# Fitting a helical minibinder to the FlgN protein of Opitutae

The helical surface of FlgN from Opitutae posed a problem of mixed chemistry. Its leucine, valine and phenylalanine side chains offered nonpolar surface to bury, but they lay among charged and polar groups that are costly to strip of water unless a partner is supplied. A 70-residue minibinder had to accommodate both. All structures were computed, and each change in binding reflects a model's assessment of the predicted interface, not a measurement.

Target sequence: METPVQTAQRLLTALEELVGQETLLVRTMDFVEAVAVRERAAPLVEKLCALAAVPAVASLRPRVDLLLERSGQNHHFLDAQLARLQGELARVNEARGRLRRVAPAYGQPAPVTQSRLNTAA

Starting binder sequence: MEDLRREYERARRESRGPEEYERAMRRLLARLEREMASSSGSPLERPIGTLMLVMVLAELARIRLARFQA

Computed backbone of the complex, before any changes:
């Protein structure tokens, strides 16, 4: 039977591996698999945190701090990618707005006076 | 999706403690999961939603693991 410390060590090792996998997936833009990795990590985090009250588990704090640092680096990279993708979407939407086809979604019918586009014709 | 991104940034900037932040992230997670499940999305909107899912899940994990830093 595992002791609480042994269980916490096993969970933390698995989390370290998952965060390492996340790093590779994020760097190769495989966000779908990165979500899957994070979904696998979530219950392990909950189980590990349930053991945080055990005094002997406190010896794992340096490894938890390092895990959080690595996760933060991945998060920082993701922030940059989010900003880039949103910028590209904004440029695409600007170009599509010049074609003027989504009047109800904008709630601004007056600037779109090409009524033929607003009819079912 | 733009409103979800704004809500995410607002929660990061303005939450008054870890409980409020966690609630905001869980609300965002639920909304993102609904949006991703119900929408085929444009080629750019789907990656944005997926990327936000990774980030929100990561923030929830960080909030929970903060107990080791306290």
């Amino acid at each position: 039977m595992e002791t609480p410390v042994q269980t916490a060590q096993r969970l933390l090792t698995a989390l370290e591996e998952l965060v390492g996998q996340e790093t590779l997936l994020v760097r190769t833009m495989d966000f779908v698999e990165a979500v899957a990795v994070r979904e696998r990590a979530a219950p392990l985090v909950e189980k590990l945190c349930a053991l945080a009250a055990v005094p002997a588990v406190a010896s794992l704090r340096p490894r938890v701090d390092l895990l959080l640092e690595r996760s933060g680096q991945n998060h920082h990279f993701l922030d940059a990618q989010l900003a880039r993708l949103q910028g590209e979407l904004a440029r695409v939407n600007e170009a599509r707005g010049r074609l003027r086809r989504v009047a109800p979604a904008y709630g601004q019918p007056a600037p779109v006076t090409q009524s033929r586009l607003n009819t079912a014709a | 999706m733009e409103d979800l991104r704004r809500e995410y940034e607002r929660a990061r900037r303005e939450s008054r403690g870890p409980e409020e932040y966690e609630r905001a992230m869980r609300r965002l997670l639920a909304r993102l999961e609904r949006e991703m499940a119900s929408s085929s999305g444009s080629p750019l909107e789907r990656p944005i939603g997926t990327l936000m899912l990774v980030m929100v899940l990561a923030e929830l994990a960080r909030i929970r693991l903060a107990r080791f830093q306290a």

In the starting design, the binder's third helix ran from the target's Leu89 and Phe31, past Arg38 and His75, to Leu48 and Val57. Its first helix made polar contacts with the target's His75, Asp79 and Gln86. Each variant was built on, and compared with, the best design so far, termed the incumbent.

## E45L/M55F/L57Y

The binder was changed by E45L/M55F/L57Y, and a large predicted impairment of binding followed. Its Leu45 only grazed the target's Leu89, Phe55 lacked methionine's contact with the target's His75, and Tyr57 extended to the target's Glu39. The salt bridge from binder Arg12 to target Asp79 also disappeared. The rigid rings may have fitted less well than the flexible chains they replaced.

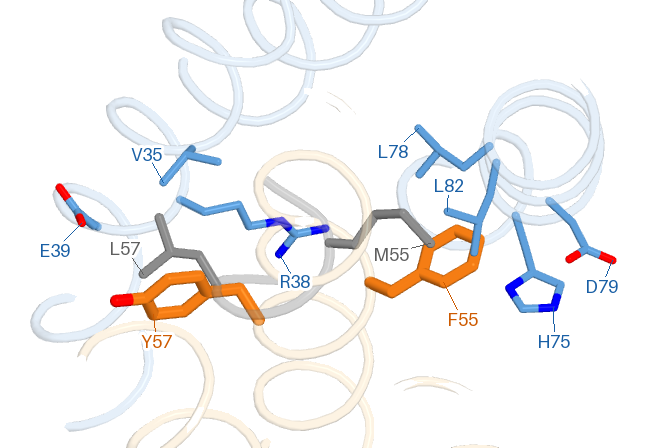
M55F and L57Y with target Arg38, Glu39, His75 and Leu78, showing old side chains in gray, new ones in orange and target residues in blue. Each close-up shows one of several predicted models, with close polar atoms joined by dashes; the text goes by what most predictions agree on, which may be fewer bonds.

## A61M/L65R

The main point about A61M/L65R was that it greatly weakened the predicted interaction. No reliable binding arrangement emerged, so explanation rests on the incumbent, where binder Leu65 lay against target Val45 and Leu68, and binder Ala61 skimmed target Arg38 and Val45. A charge on that nonpolar patch, or crowding beside it, could have been responsible.

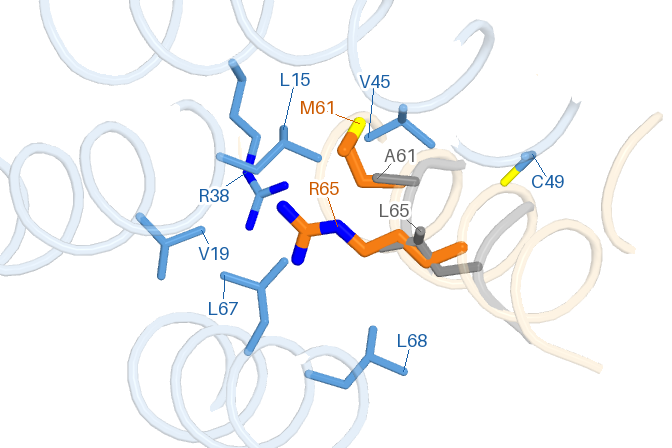
A61M and L65R, overlaid on the earlier design's pose, with target Arg38, Val45 and Leu68.

## A58Q/A61R/L65N

I read A58Q/A61R/L65N as a large loss for predicted binding. Again the model could not place the binder with confidence. The mutations enlarged two binder alanines facing target Arg38, giving one a like charge, and made the nonpolar position 65 polar; any of these might have disrupted the fit.

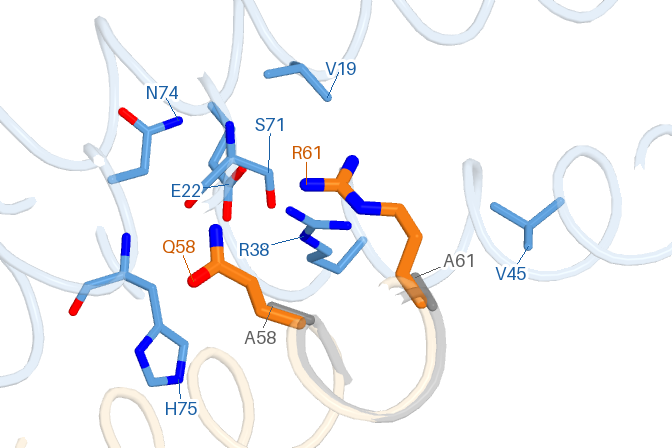
A58Q and A61R, overlaid on the earlier design's pose, with target Glu22, Arg38 and Val45.

## R5V/Q69F

With R5V/Q69F, predicted affinity increased, and this variant became the incumbent. Binder Val5 gave up arginine's hydrogen bond to target Gln86 but touched both Gln86 and Leu82. Binder Phe69 surrendered glutamine's hydrogen bond to target Asp65, retained the backbone bond to Arg61, and settled among the target's Leu48, Ala52, Val57 and Val64, partly displacing binder Phe68. Better nonpolar burial plausibly explained the gain, although neither mutation was tested alone.

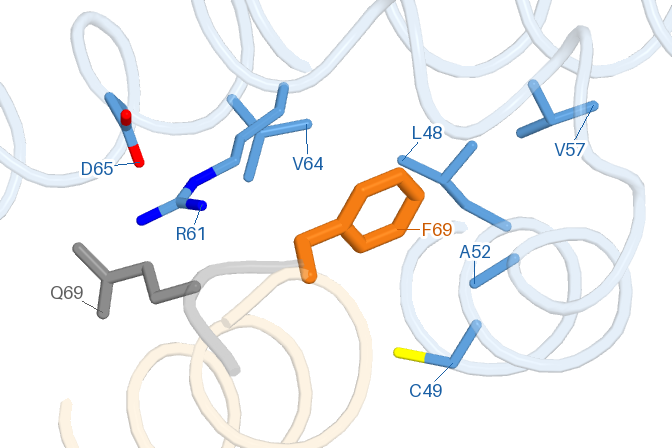
Q69F with target Leu48, Ala52, Val57, Arg61 and Val64.

## L51A/L57Q

The L51A/L57Q variant was expected to bind about as well as the incumbent, which was retained. Binder Ala51 kept target Phe31 but lost Leu78, Gln81 and Leu82, while binder Gln57 still lay along target Arg38. Binder Ile48 now reached target Leu82, perhaps compensating for the smaller side chain.

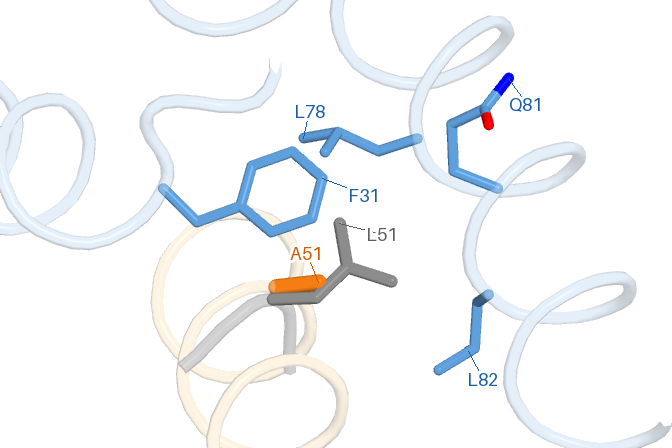
L51A with target Phe31, Leu78, Gln81 and Leu82.

## E9R/L44H

In the model, E9R/L44H left the binder no more or less adhesive. Binder Arg9 gained a salt bridge to target Asp79 and a hydrogen bond to Gln86, but binder Arg12 lost its own bridge to Asp79, so one partner apparently replaced another. Binder His44 kept target Val92 while releasing Glu88 and Leu89.

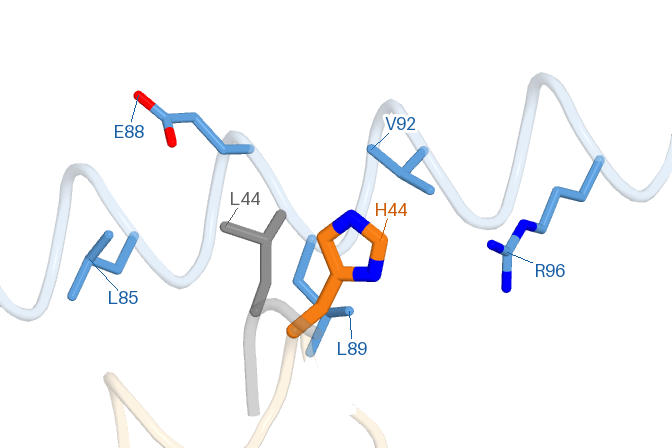
L44H with target Glu88, Leu89 and Val92.

## Y8Q/L51Y/R62I

The mutations Y8Q/L51Y/R62I were followed by severe impairment of predicted binding. No dependable complex was obtained. In the incumbent, binder Tyr8 hydrogen-bonded to target His75, binder Arg62 rested on target Leu68, and binder Leu51 sat between target Phe31 and Leu82, where tyrosine may have been too large.

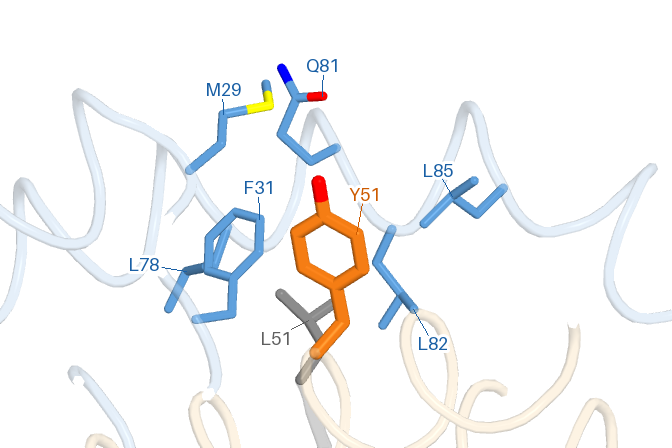
L51Y with target Phe31, Leu78, Gln81 and Leu82.

## E59N/R62K

What mattered about E59N/R62K was that it left the predicted interaction essentially unchanged. Binder Asn59 stayed against target His75 and added a hydrogen bond to it, while binder Lys62 met target Leu68 as arginine had. Both mutations preserved polar character, which may explain the tolerance.

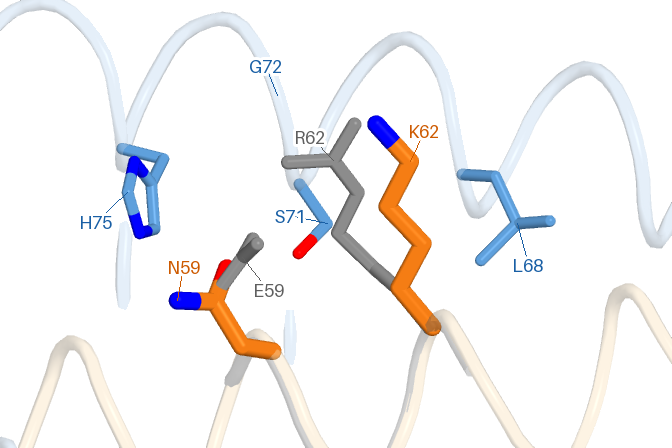
E59N and R62K with target Leu68 and His75.

## S42K/E45Y/L53H

To my mind, S42K/E45Y/L53H was a loss for predicted binding. Binder Lys42 made no stable contact where serine had brushed target Leu89, whereas binder Tyr45 and His53 kept their respective partners, target Leu89 and Val35. The contacts did little to explain the decline, though histidine may suit a valine surface less than leucine does.

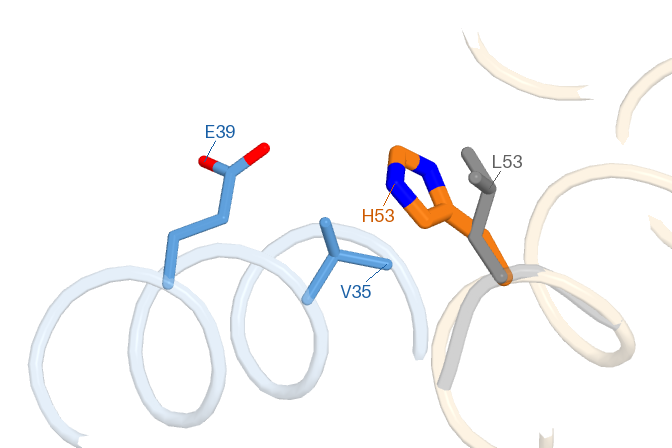
L53H with target Val35 and Glu39.

## L51Y/M55Y/E59L

For L51Y/M55Y/E59L, computed affinity fell far below the incumbent's. Binder Tyr51 hydrogen-bonded to the target backbone at Leu78 and Asp79, binder Tyr55 bonded to Asp79 but lost Leu82, and binder Leu59 remained against target His75. Meanwhile, binder Tyr8 lost its bond to target His75, and binder Val5 left target Leu82. The added bulk may have disturbed the first helix more than the new bonds repaid.

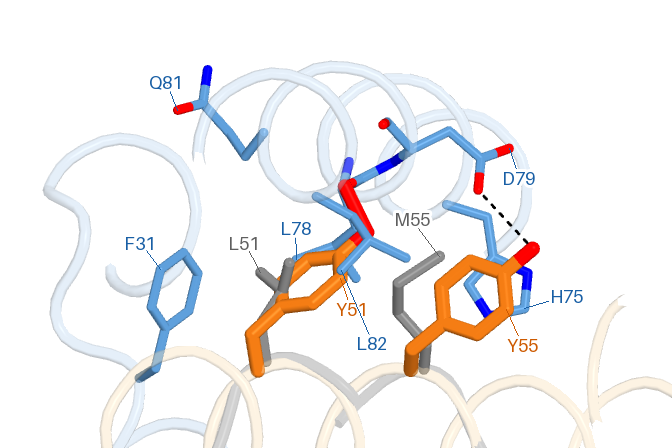
L51Y and M55Y with target Phe31, Leu78, Asp79 and Leu82.

## E45R/E59A/F69L

The E45R/E59A/F69L variant was expected to bind less tightly than the incumbent. Binder Arg45 and Ala59 no longer held the target's Leu89 and His75, respectively. Binder Leu69 shifted toward target Asp65 and Leu68, leaving binder Phe68 to occupy the pocket at target Leu48, Ala52 and Val57. That substitution evidently did not offset the combined losses.

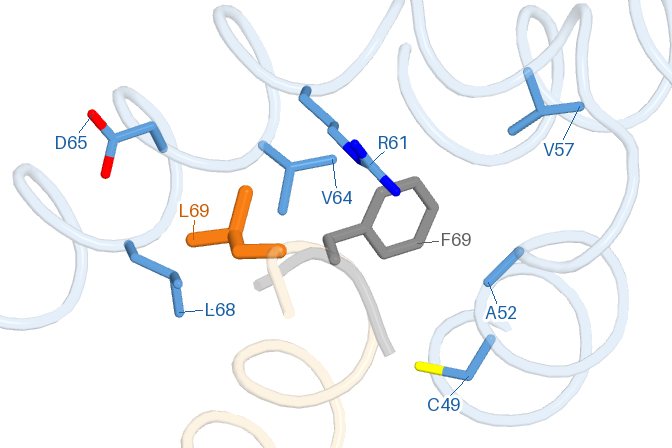
F69L with target Ala52, Val57, Val64 and Asp65.

## L51Y/R62L/F69V

The set L51Y/R62L/F69V rendered the modelled binder far less adhesive. Its Tyr51 turned from target Leu78, Gln81 and Leu82 toward Leu85, its Leu62 touched target Leu68 and Ser71, and its Val69 fell short of target Leu48, Ala52 and Val57. Every variant bearing Tyr51 had now fared very poorly, suggesting a size limit, although other mutations always accompanied it.

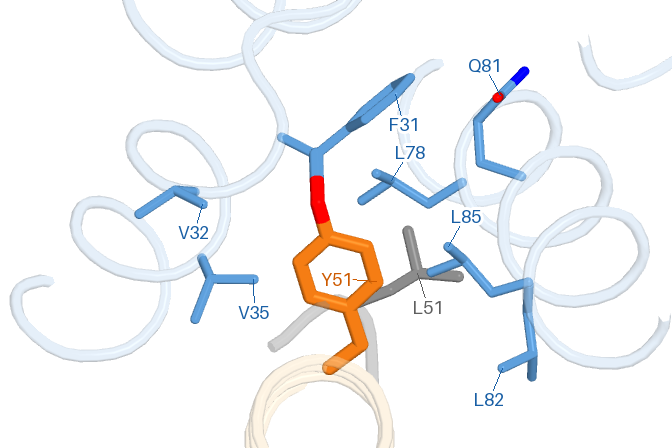
L51Y with target Phe31, Leu78, Leu82 and Leu85.

## P47Q/T50Y/A58G

When the binder received P47Q/T50Y/A58G, enhanced binding was predicted, and the variant became the incumbent. Binder Gln47 engaged target Phe31 and Leu85, whereas proline had only grazed the latter. Binder Tyr50 covered target Val35 as well as Phe31 and Val32, while binder Gly58 largely withdrew from target Arg38. Binder Tyr8 also gained a hydrogen bond to target Asp79. Broader coverage around Phe31 was a plausible cause, but no single mutation could be credited.

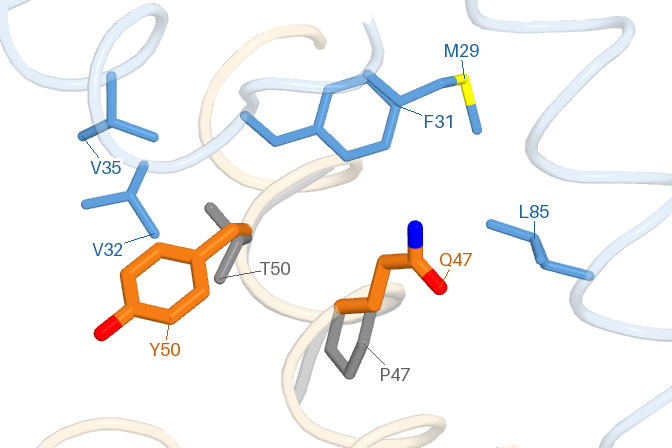
P47Q and T50Y with target Phe31, Val32, Val35 and Leu85.

## E2D/I48V

The essential finding for E2D/I48V was that the predicted interaction hardly changed. Both shortened binder side chains retreated from target Leu89, though Val48 kept target Leu85. These peripheral contacts seemed to contribute little.

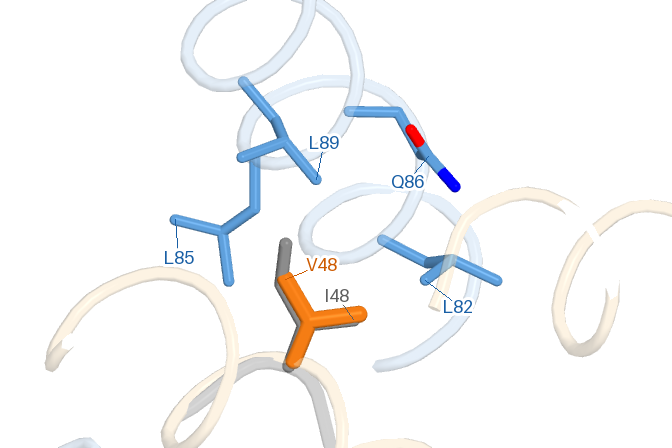
I48V with target Leu85 and Leu89.

## L44F/A61L

As I see it, L44F/A61L counted against predicted binding. Binder Phe44 reached the same target residues as leucine had: Leu85, Glu88 and Leu89. Binder Leu61 pressed against target Ala42 and Val45, while binder Leu65 lost target Cys49 and Val64, and binder Leu53 lost target Val35. Bulk at position 61 may have shifted the helix, consistent with the earlier methionine and arginine variants.

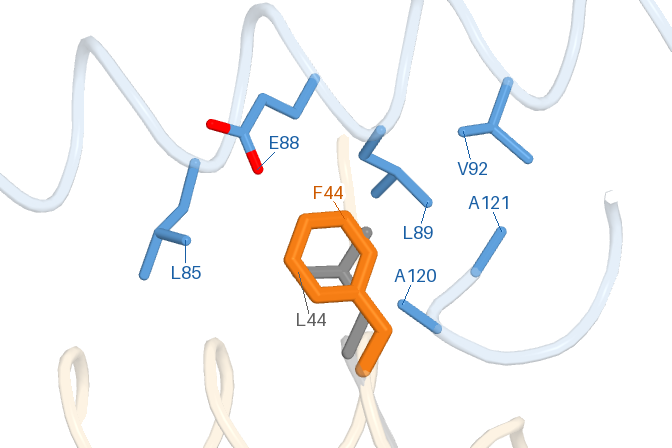
L44F with target Leu85, Glu88 and Leu89.

## L44N/L51P/F69L

With L44N/L51P/F69L, predicted affinity dropped below the incumbent's. Binder Asn44 retained only target Leu89, and binder Pro51 only target Phe31. Binder Leu69 again ceded the pocket at target Leu48 and Ala52 to binder Phe68. Since alanine at position 51 had shed the same contacts in a neutral variant, helix distortion by proline or the other mutations seemed likelier causes.

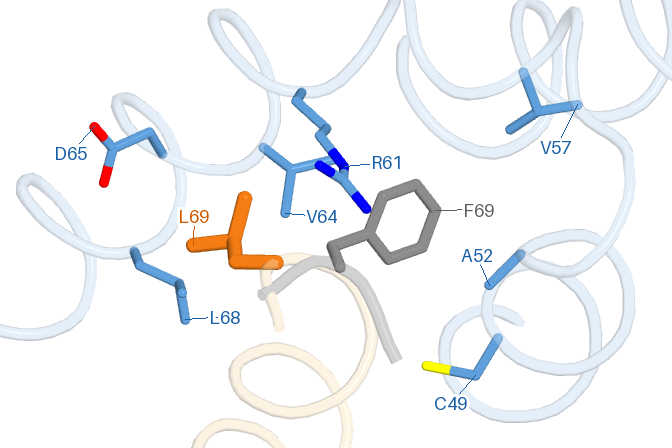
F69L with target Ala52, Val57, Arg61 and Val64.

## L57K/E59F/L65N

The L57K/E59F/L65N variant was expected to hold the target less tightly. Binder Lys57 gained a salt bridge to target Glu39, but binder Phe59 moved from target His75 to Ala41, Val45 and Ser71. Binder Asn65 made no lasting contact where leucine had covered target Val45, Cys49, Val64 and Leu68, and binder Arg64 lost its bridge to target Glu46. The new ion pair apparently could not repay these losses.

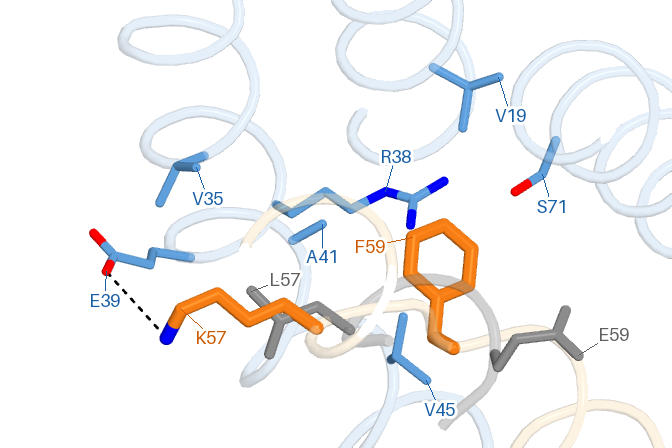
L57K and E59F with target Arg38, Glu39, Val45 and Ser71.

## L51I/R64K/A70L

By prediction, L51I/R64K/A70L made the binder neither more nor less adhesive. Its Ile51 kept target Phe31, Leu78 and Gln81 but lost Leu82; its Lys64 preserved the salt bridge to target Glu46; and its Leu70 leaned on target Arg61. The largely conserved chemistry was consistent with the outcome.

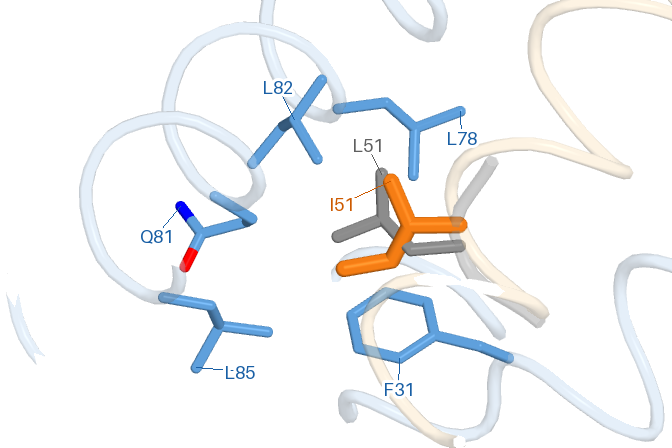
L51I with target Phe31, Leu78, Gln81 and Leu82.

## Y50E/G58S/R64N

Changing the binder by Y50E/G58S/R64N had no net effect on predicted binding. Binder Glu50 kept target Phe31 and Val32 but lost Val35, and binder Asn64 traded the bridge to target Glu46 for contact with Val45 and Cys49. Binder Ser58 hydrogen-bonded to target Arg38 and Ser71, possibly balancing those losses.

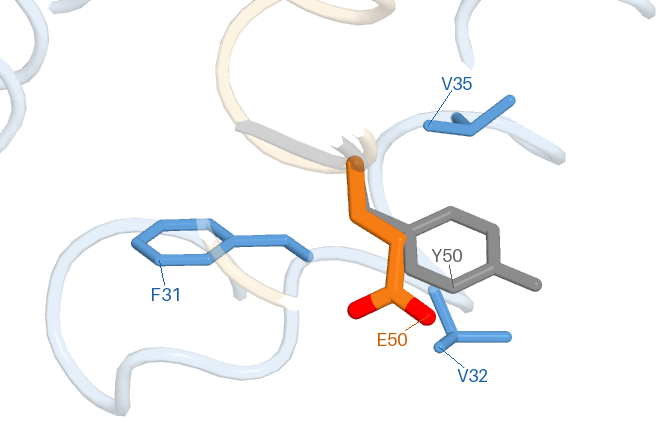
Y50E with target Phe31, Val32 and Val35.

## The resulting design and the requirements of the site

The best design overall carried R5V/P47Q/T50Y/A58G/Q69F. It had a confidently modelled interface and better predicted binding than the starting design.

Final binder sequence: MEDLVREYERARRESRGPEEYERAMRRLLARLEREMASSSGSPLERQIGYLMLVMVLGELARIRLARFFA

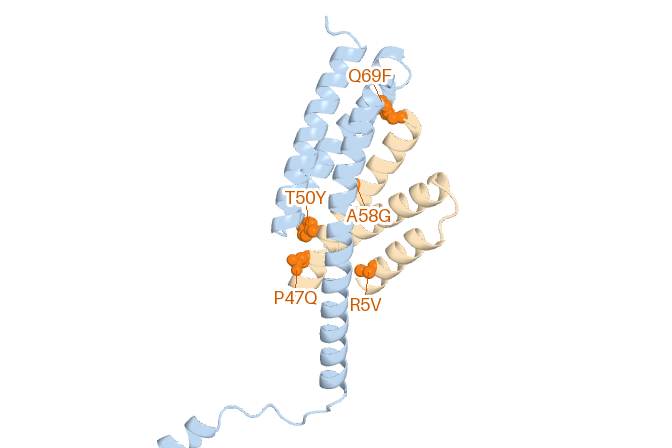
The final complex, with the target in pale blue, the binder in pale orange and side chains differing from the start as orange spheres.

Because mutations were always combined, preferences at single positions remain inferences. The predictions favored a third helix anchored by nonpolar contacts near both ends. At one end, binder Phe69 filled the pocket of target Leu48, Ala52, Val57 and Val64, with binder Leu65 covering the adjoining Val45 and Leu68. At the other, binder Gln47, Tyr50 and Leu51 surrounded target Phe31, although tyrosine was not indispensable at position 50. From the first helix, binder Val5 met target Leu82, while binder Tyr8 and Arg12 supplied polar partners for target His75 and Asp79.

Between the anchors, the predictions favored modest size: leucine, isoleucine or alanine at binder position 51, methionine at 55, glycine or serine at 58, and alanine at 61. Polar residues were preferred at 59 and 62. The predictions disfavored tyrosine or proline at 51, aromatic rings at 55, larger side chains at 61, polar ones at 65, and smaller aliphatic replacements for Phe69. Added hydrogen bonds and salt bridges brought no predicted gain when existing contacts were lost alongside them.